Nanobody variants against the flavin-dependent monooxygenase reductase subunit HsaB

Target, HsaB from Actinomycetes (possibly a single domain): MTDTLTGTDLPELDPTLMRHVLGHFATGVVAITGIDPETGQPTGLAANSFTSVSLDPPLIAFCVAATSTSWPRVRAAGRYVVNILAAAQEPVCRQLAARGADKFQGLDWTPSPLGAPVLGECLAWIEAEPQAEHEAGDHTIVVSRVRSLHATDRDPLVFFRGRYGSLGTPR

Starting binder, a 115-residue nanobody: QLQLVESGGGLVQAGGSMRLSCAASRNIKNYLVGWHRQAPGKQRELVAHIDGGETDYADSVKGRFTISRDNTKNTVYLQMNSLKVEDTAVYYCAADEDFFMDIDWGQGTQVTVSS

Predicted complex (target, then binder):
């Protein structure tokens, strides 16, 4: 048998192992929220694949699965808020991560300057609009232009190894 | 859309055992699958999850509950031993293919532990 791979296929990594290893990179948690233009109602999704990109111009990014049913509704809004979740907001994250129509049942929110939902009691929020999308395997990297932002003095919601947590004692 | 159906709940005396099943409508080999529970008046909490060969448990159930999967049957199990009254809850199965993106939930199965 030759040692040369044929065609364009690469040896497959086990997705379970990949998710396991990636989970060792502790993250904050965000909720990405918008007003569904078809219903006029707020909707959103949770994610932990958020990052800063650029200060000038002011850009952020997050990754969404190609199969996401939530992202198309938020994308259609054309404007959205990235809510950086506070430690107390684990239930909010779970609700927005769930598949279904009742994403905002019982959630407190106020409009951003451009009308997107700002979740009550979040650690910080960033109002943005899409600038570019880049296909990246089974995900899309969404680059967004920042329009306004605000921060509070709360502890973050942390995600680590498949579990929610909070920030420990600062050093 | 992935369909999840829980079964195996019911009434059990404290100290007893019960096994819950979560049957999936298709192959879930590459999913992180978790059991969650919600007691009356409480928030839903993670009980256990399984991702490939890796398992994790809430502190309140460690040593008493075991999560496992049978990929040939597309089913995840929760074996619950040494049951306590405080384990009384509706138990939900959840499946996550991709970090928070549209988590699929089952309808839940009631577990009631009597003293």
């Amino acid at each position: 048998m030759t040692d040369t791979l044929t065609g364009t296929d690469l040896p497959e990594l086990d997705p379970t192992l990949m998710r396991h290893v990636l989970g060792h990179f502790a993250t904050g948690v965000v909720a990405i929220t918008g007003i569904d233009p078809e219903t006029g109602q707020p909707t959103g999704l949770a994610a932990n694949s958020f990052t800063s990109v650029s200060l000038d111009p002011p850009l952020i990014a997050f990754c969404v699965a190609a199969t996401s049913t939530s992202w198309p509704r938020v994308r259609a809004a054309g404007r959205y808020v990235v809510n950086i979740l506070a430690a107390a907001q684990e239930p909010v994250c779970r609700q927005l991560a769930a598949r279904g129509a009742d994403k905002f049942q019982g959630l407190d929110w106020t409009p951003s300057p451009l009308g997107a939902p700002v979740l009550g009691e979040c650690l910080a929020w960033i109002e943005a609009e899409p600038q570019a999308e880049h296909e990246a395997g089974d995900h899309t990297i969404v680059v967004s232009r920042v329009r306004s932002l605000h921060a509070t003095d709360r502890d973050p919601l942390v995600f680590f190894r498949g579990r929610y947590g909070s920030l420990g004692t600062p050093r | 859309q992935l369909q999840l159906v829980e079964s195996g709940g019911g009434l059990v005396q404290a100290g007893g055992s019960m096994r819950l099943s979560c049957a999936a409508s298709r192959n879930i080999k590459n999913y992180l699958v978790g059991w969650h529970r919600q007691a009356p008046g409480k928030q839903r909490e993670l009980v256990a999850h399984i991702d490939g060969g890796e398992t994790d448990y809430a502190d309140s159930v460690k040593g008493r509950f075991t999560i496992s999967r049978d990929n040939t049957k597309n089913t995840v199990y929760l074996q619950m031993n040494s049951l306590k009254v405080e384990d009384t809850a509706v138990y939900y199965c959840a499946a996550d293919e991709d970090f928070f993106m549209d988590i699929d939930w089952g309808q839940g199965t009631q577990v009631t532990v009597s003293s």

The site on HsaB included a helix bearing Thr16, Arg19, His20 and Leu22, a largely nonpolar patch around Val29, Ala47, Cys93 and Phe159, a loop bearing Arg99, and a strand bearing Arg163. In the starting design, the binder's CDR3 reached from the helix across the patch to the loop, while CDR1 and CDR2 also met the helix. Binder Asp51, Asp56 and Asp104 formed salt bridges with target Arg19, Arg163 and Arg99, respectively.

All structures and effects described here came from computational prediction, with nothing measured. Each design was compared with the parent, meaning the best design up to that point. Mutations always refer to the binder, and numbering runs sequentially along each chain rather than following an antibody scheme.

The CDR3 mutation p.Phe99Tyr ranked worse than the starting design. Binder Phe99 had rested against target Arg19 and Leu22, whereas the tyrosine design could not be placed reliably. Tyrosine adds only a hydroxyl, so the extra length or polarity may have suited this partly nonpolar contact poorly.

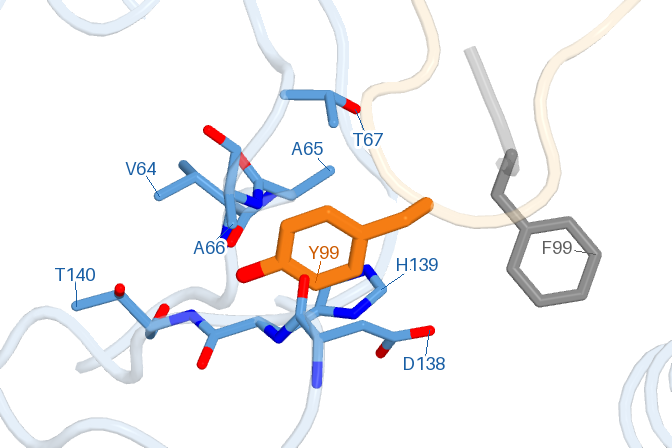
p.Phe99Tyr overlaid on the parent's pose, with the old side chain in gray, the new one in orange and target residues, including Ala65, Asp138 and His139, in blue. Throughout, dashed lines are the polar contacts of just the one model drawn; the description keeps to bonds found in a majority of the models.

In CDR1, p.Leu32Asp was predicted to impair binding. The leucine had only grazed target Arg19. An aspartate might seem a natural partner for that arginine, but no dependable arrangement of the complex emerged. One possibility is that the short carboxylate lost surrounding water without reaching a compensating charge.

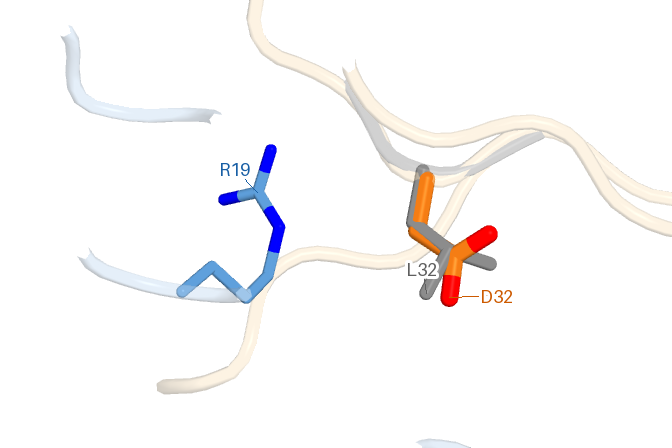
p.Leu32Asp superimposed on the parent's pose, beside target Arg19.

The design carrying p.Asp102Asn underperformed in silico. In the parent, this CDR3 aspartate hydrogen-bonded to the side chain and backbone of target Thr69, and met target Arg99 through packing and a backbone hydrogen bond. With asparagine, the binding mode was uncertain. Because the amide is similar in size but neutral, the result suggested a role for the negative charge.

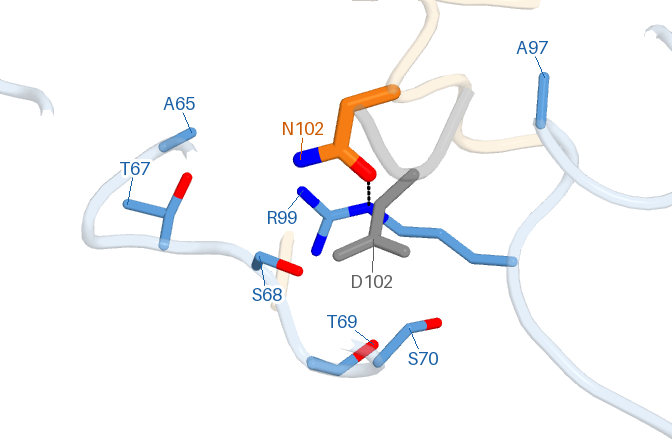
p.Asp102Asn with target Ser68, Thr69, Ala97 and Arg99.

The CDR2 mutation p.Gly52Gln was predicted to be damaging. The glycine had sat at the margin of target Thr16, and the glutamine design gave no trustworthy placement. So faint an original contact did not explain the loss.

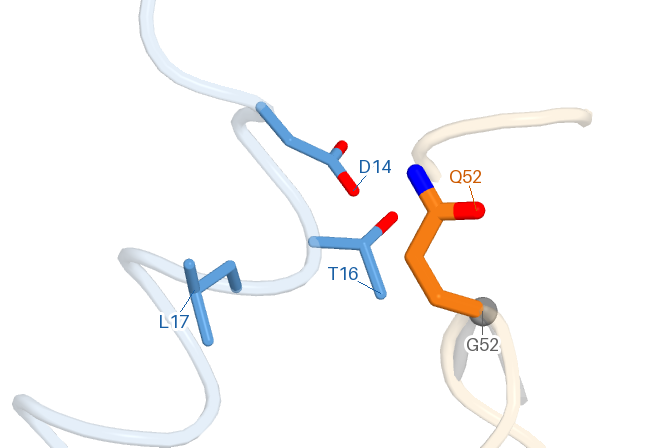
p.Gly52Gln laid over the parent's pose, near target Asp14, Thr16 and Leu17.

With p.Asp102Thr, the nanobody was expected to be a weaker binder. Its position on HsaB was too uncertain to tell whether the contacts with target Thr69 and Arg99 survived. Threonine can hydrogen-bond but carries no charge, again suggesting that polarity alone was insufficient here.

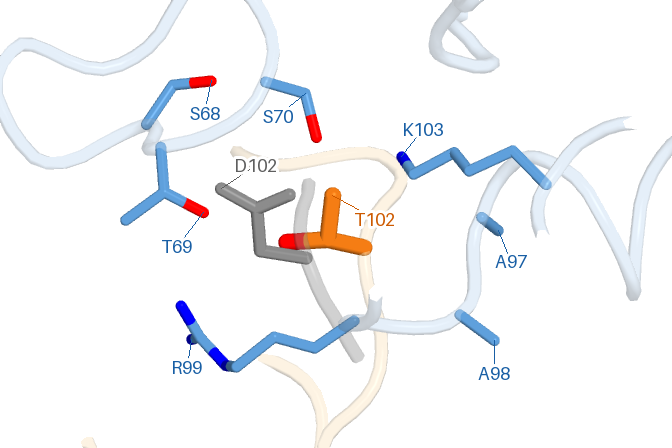
p.Asp102Thr overlaid on the parent's pose, with target Thr69, Ser70 and Arg99.

The p.Phe99Leu design ranked worse than the parent. Leucine kept the hydrophobic character of the residue facing target Arg19 and Leu22, yet the complex was not modelled with confidence. A flat aromatic ring probably covers the arginine and its neighbour better than a smaller, branched side chain can.

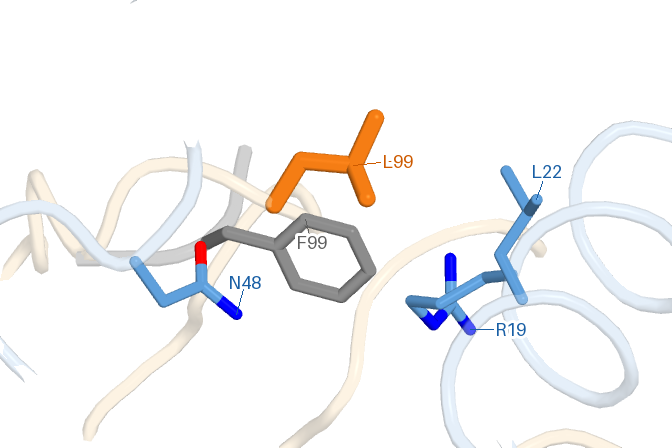
p.Phe99Leu among target Arg19, Leu22 and Asn48.

At the adjacent CDR3 position, p.Phe100Arg underperformed in silico. The phenylalanine had lain against target Ala46, Ala47, Asn48, Cys93, Phe159 and Tyr164, and no reliable contacts could be assigned to the arginine. A positive charge would plausibly be costly to bury in this mostly nonpolar patch. The starting design remained the parent.

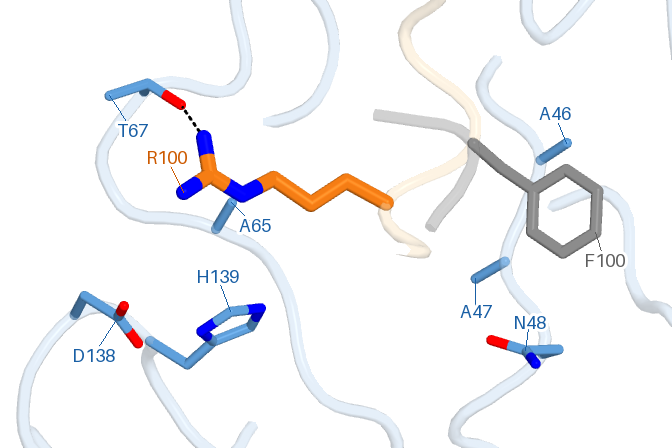
p.Phe100Arg with target Ala46, Ala47, Asn48 and His139.

In CDR2, p.Glu54Ile was predicted to improve binding. Both the old and new side chains leaned on target His20. Elsewhere, binder Asp51 gained a hydrogen bond to target Thr16, while the binder's framework residues His36 and Gln43 lost their respective contacts with target Arg94 and Pro91. Isoleucine may have offered the histidine ring a better nonpolar surface and helped CDR2 settle against the helix. This design became the parent.

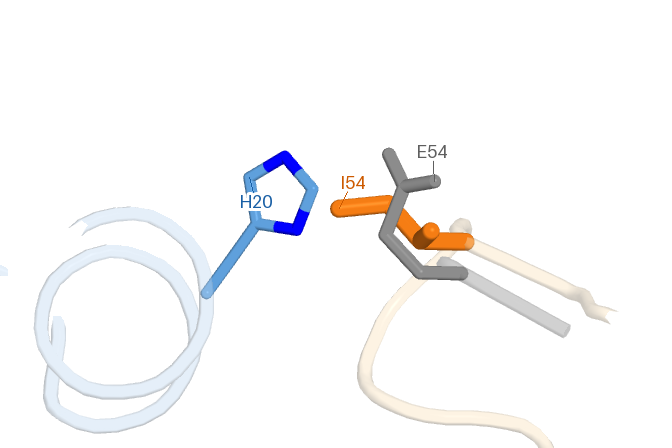
p.Glu54Ile next to target His20.

On this background, p.Phe99Val ranked far worse. The ring that had covered target Arg19 and Leu22 was gone, and the binder's placement became unreliable. Valine is shorter even than leucine and probably could not span the same surface.

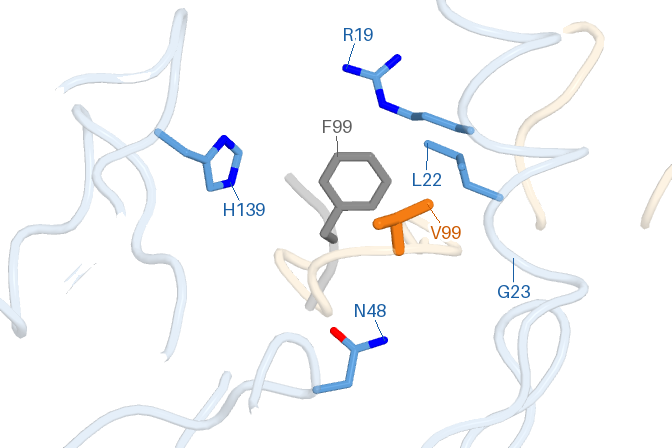
p.Phe99Val with target Arg19, Leu22, Gly23 and His139.

The mutation p.Asp102Leu was predicted to be severely damaging. In the current parent, binder Asp102 formed a salt bridge with target Arg99, in addition to packing and a backbone hydrogen bond. The leucine design yielded no credible binding geometry. Its side chain cannot form an ion pair, which was a likely cause of the drop.

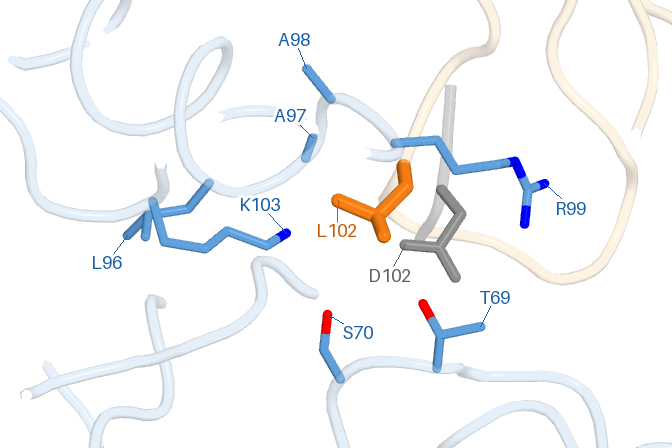
p.Asp102Leu superimposed on the parent's pose, near target Thr69, Ala97 and Arg99.

The p.Phe100Gly design outperformed the parent in silico by a wide margin. Binder Phe100 had occupied the patch formed by target Val29, Ala47, Asn48, Cys93 and Phe159, of which glycine only brushed Phe159. However, the neighbouring binder residue Met101 now settled against target Val29, Asn48 and Cys93, while binder Asp102 lost its backbone hydrogen bond to target Arg99. Removing the ring, together with glycine's backbone freedom, apparently let the flexible methionine take over the patch. A residue with extensive contacts can thus still be worth replacing. The mutation was carried forward with p.Glu54Ile.

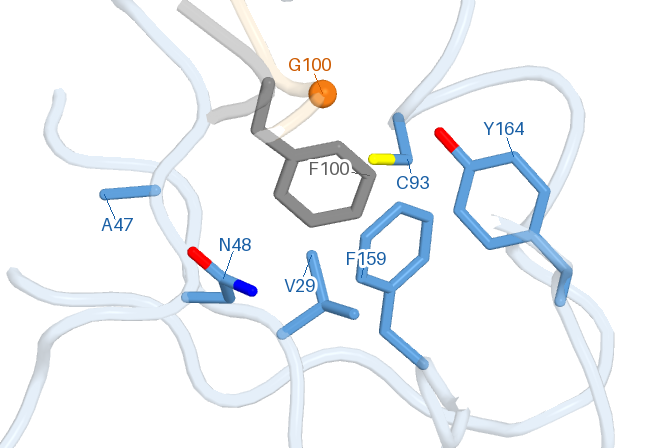
p.Phe100Gly with target Val29, Asn48, Cys93 and Phe159.

The mutation p.Gly52Tyr was predicted to be tolerated, ranking about level with the new parent. Where glycine had scarcely reached target Thr16, tyrosine lay along Asp14, Thr16, Leu17 and His20. Binder Leu32 and Asp98 also gained contacts with target Arg19, but binder Asp51 lost its hydrogen bond and packing with target Thr16. These changes may have cancelled out, and glycine was retained. Since tyrosine fitted here, albeit in a different parent, bulk alone seemed an unlikely explanation for the earlier glutamine result.

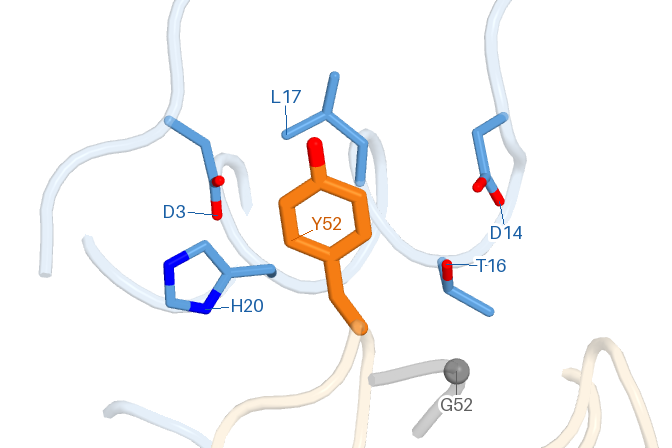
p.Gly52Tyr alongside target Asp14, Thr16, Leu17 and His20.

With p.Asp102Ile, the design was expected to be a much weaker binder. Isoleucine touched target Ser68 in place of the aspartate's salt bridge and packing with target Arg99. Binder Glu97 picked up a salt bridge to that arginine but lost its backbone hydrogen bond to target Arg19. Binder Asp104 also stopped packing against target Arg99, and binder Tyr57 lost a backbone hydrogen bond to target Arg163. An acid elsewhere in the loop seemingly could not stand in for the one at position 102.

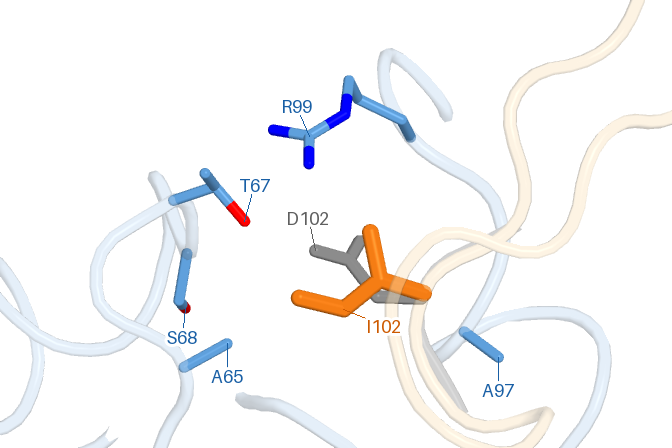
p.Asp102Ile with target Ser68, Ala97 and Arg99.

In CDR1, p.Tyr31Glu ranked far worse than the parent. Neither side chain made more than glancing contact with target Arg19, so the new acid gained no salt bridge. The backbone hydrogen bond between binder Glu97 and that arginine disappeared. Tyrosine may have helped support CDR3, although the contacts explained little of so large a decline.

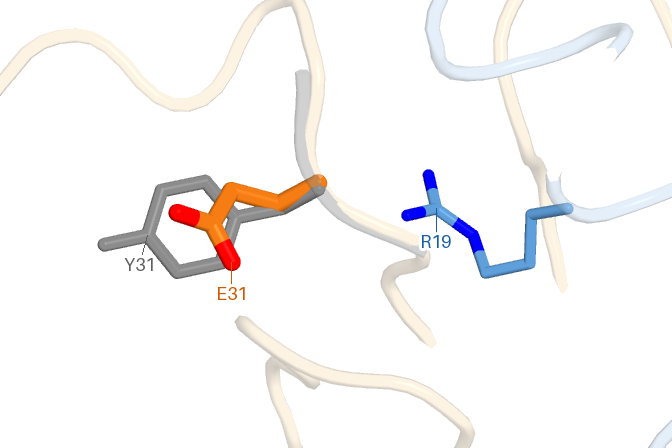
p.Tyr31Glu near target Arg19.

Repeated in the parent containing Gly100, p.Phe99Val was predicted to impair binding greatly. The phenylalanine had engaged target Arg19, Leu22 and His139, whereas valine merely skimmed target Asn48 and Phe159. Binder Glu97 also lost its backbone hydrogen bond to target Arg19. The rearranged loop therefore still appeared to depend on the ring at position 99.

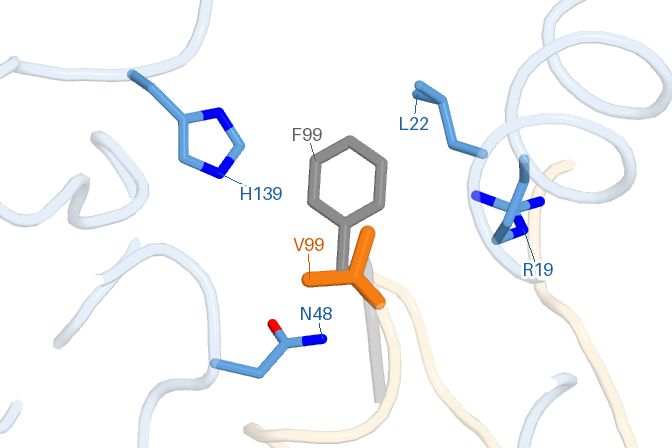
p.Phe99Val among target Arg19, Leu22, Asn48 and His139.

The p.Gly100Arg design underperformed heavily in silico. In place of glycine's faint contact with target Phe159, arginine lay against target Ala65 and hydrogen-bonded to target Thr67, and binder Ile103 gained packing with target Ala97. Against this, binder Glu97, Phe99 and Met101 lost contacts with target Arg19, His139 and Cys93, respectively. The long, charged side chain probably made its own contacts at the expense of more valuable neighbouring ones.

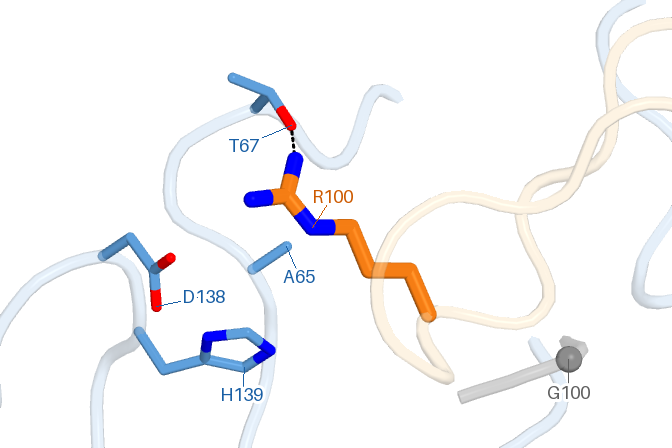
p.Gly100Arg with the parent laid onto the new pose, showing target Ala65, Thr67, Asp138 and His139.

The CDR2 mutation p.Ala58Glu left the ranking essentially unchanged. Alanine had been just within reach of target Arg163, and glutamate formed a salt bridge with it. The attraction may have been offset by the cost of partly dehydrating and immobilizing the charged side chains. The mutation was not kept.

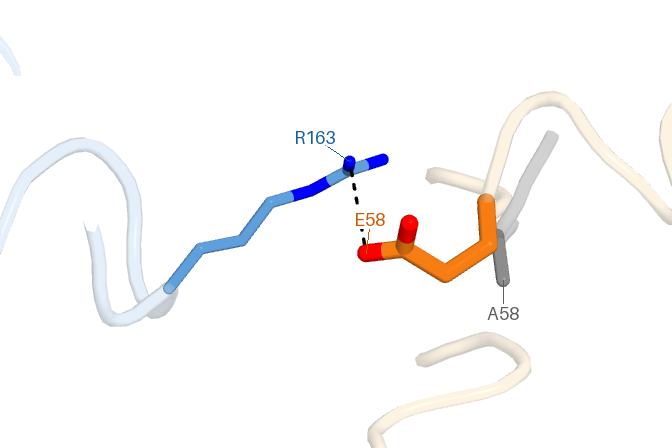
p.Ala58Glu beside target Arg163.

The p.Leu32Gln design ranked better than the parent. Glutamine lay against target Arg19, which leucine had only grazed. New backbone hydrogen bonds linked binder Gly52 to target Thr16 and binder Asp98 to target Arg19, while the one between binder Tyr57 and target Arg163 was lost. Longer than aspartate and more polar than leucine, the neutral glutamine may have fitted alongside the arginine and drawn the loops toward the helix. This mutation was retained.

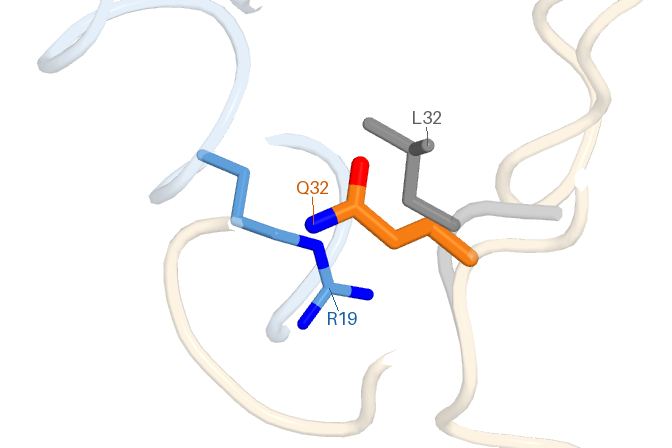
p.Leu32Gln alongside target Arg19.

The best design overall was p.Leu32Gln + p.Glu54Ile + p.Phe100Gly, which ranked far better than the start and had a confidently predicted interface. Its sequence was: QLQLVESGGGLVQAGGSMRLSCAASRNIKNYQVGWHRQAPGKQRELVAHIDGGITDYADSVKGRFTISRDNTKNTVYLQMNSLKVEDTAVYYCAADEDFGMDIDWGQGTQVTVSS

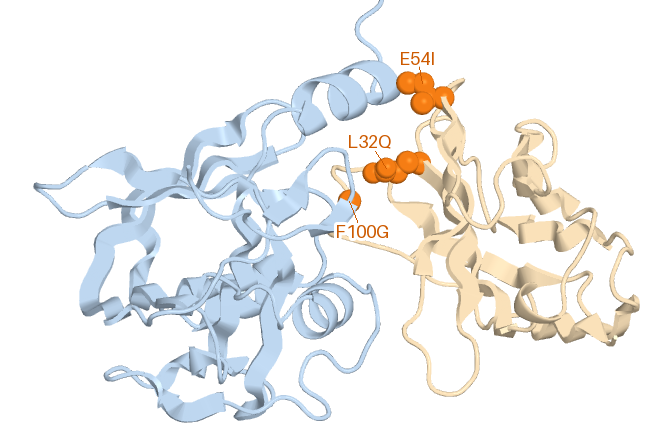
The whole final complex, with HsaB in pale blue, the nanobody in pale orange and the side chains that differ from the start as orange spheres.

Taken together, the predictions favored a binder whose CDR3 supplied a hydrophobic centre flanked by acids. Binder position 99 was best served by phenylalanine, lying against target Arg19, Leu22 and His139. Glycine at position 100 appeared to free binder Met101 to cover target Val29, Ala46, Ala47, Asn48, Cys93 and Phe159. At position 102, aspartate paired with target Arg99 and ranked above every replacement tried. Binder Asp104 shared that arginine, and the backbone of binder Ile103 bonded to target Ala97 and Arg99, although neither position was varied.

Along the target helix, the predictions favored neutral side chains that pack well: glutamine at binder position 32 against target Arg19 and isoleucine at position 54 against target Thr16 and His20, with binder Tyr31 retained and binder Asp51 supplying the salt bridge. They argued against tyrosine or smaller aliphatic residues at position 99, arginine at 100, uncharged residues at 102 and glutamine at 52. Despite the arginines around this site, extra acids brought no predicted benefit, being damaging at binder positions 31 and 32 and merely tolerated at 58.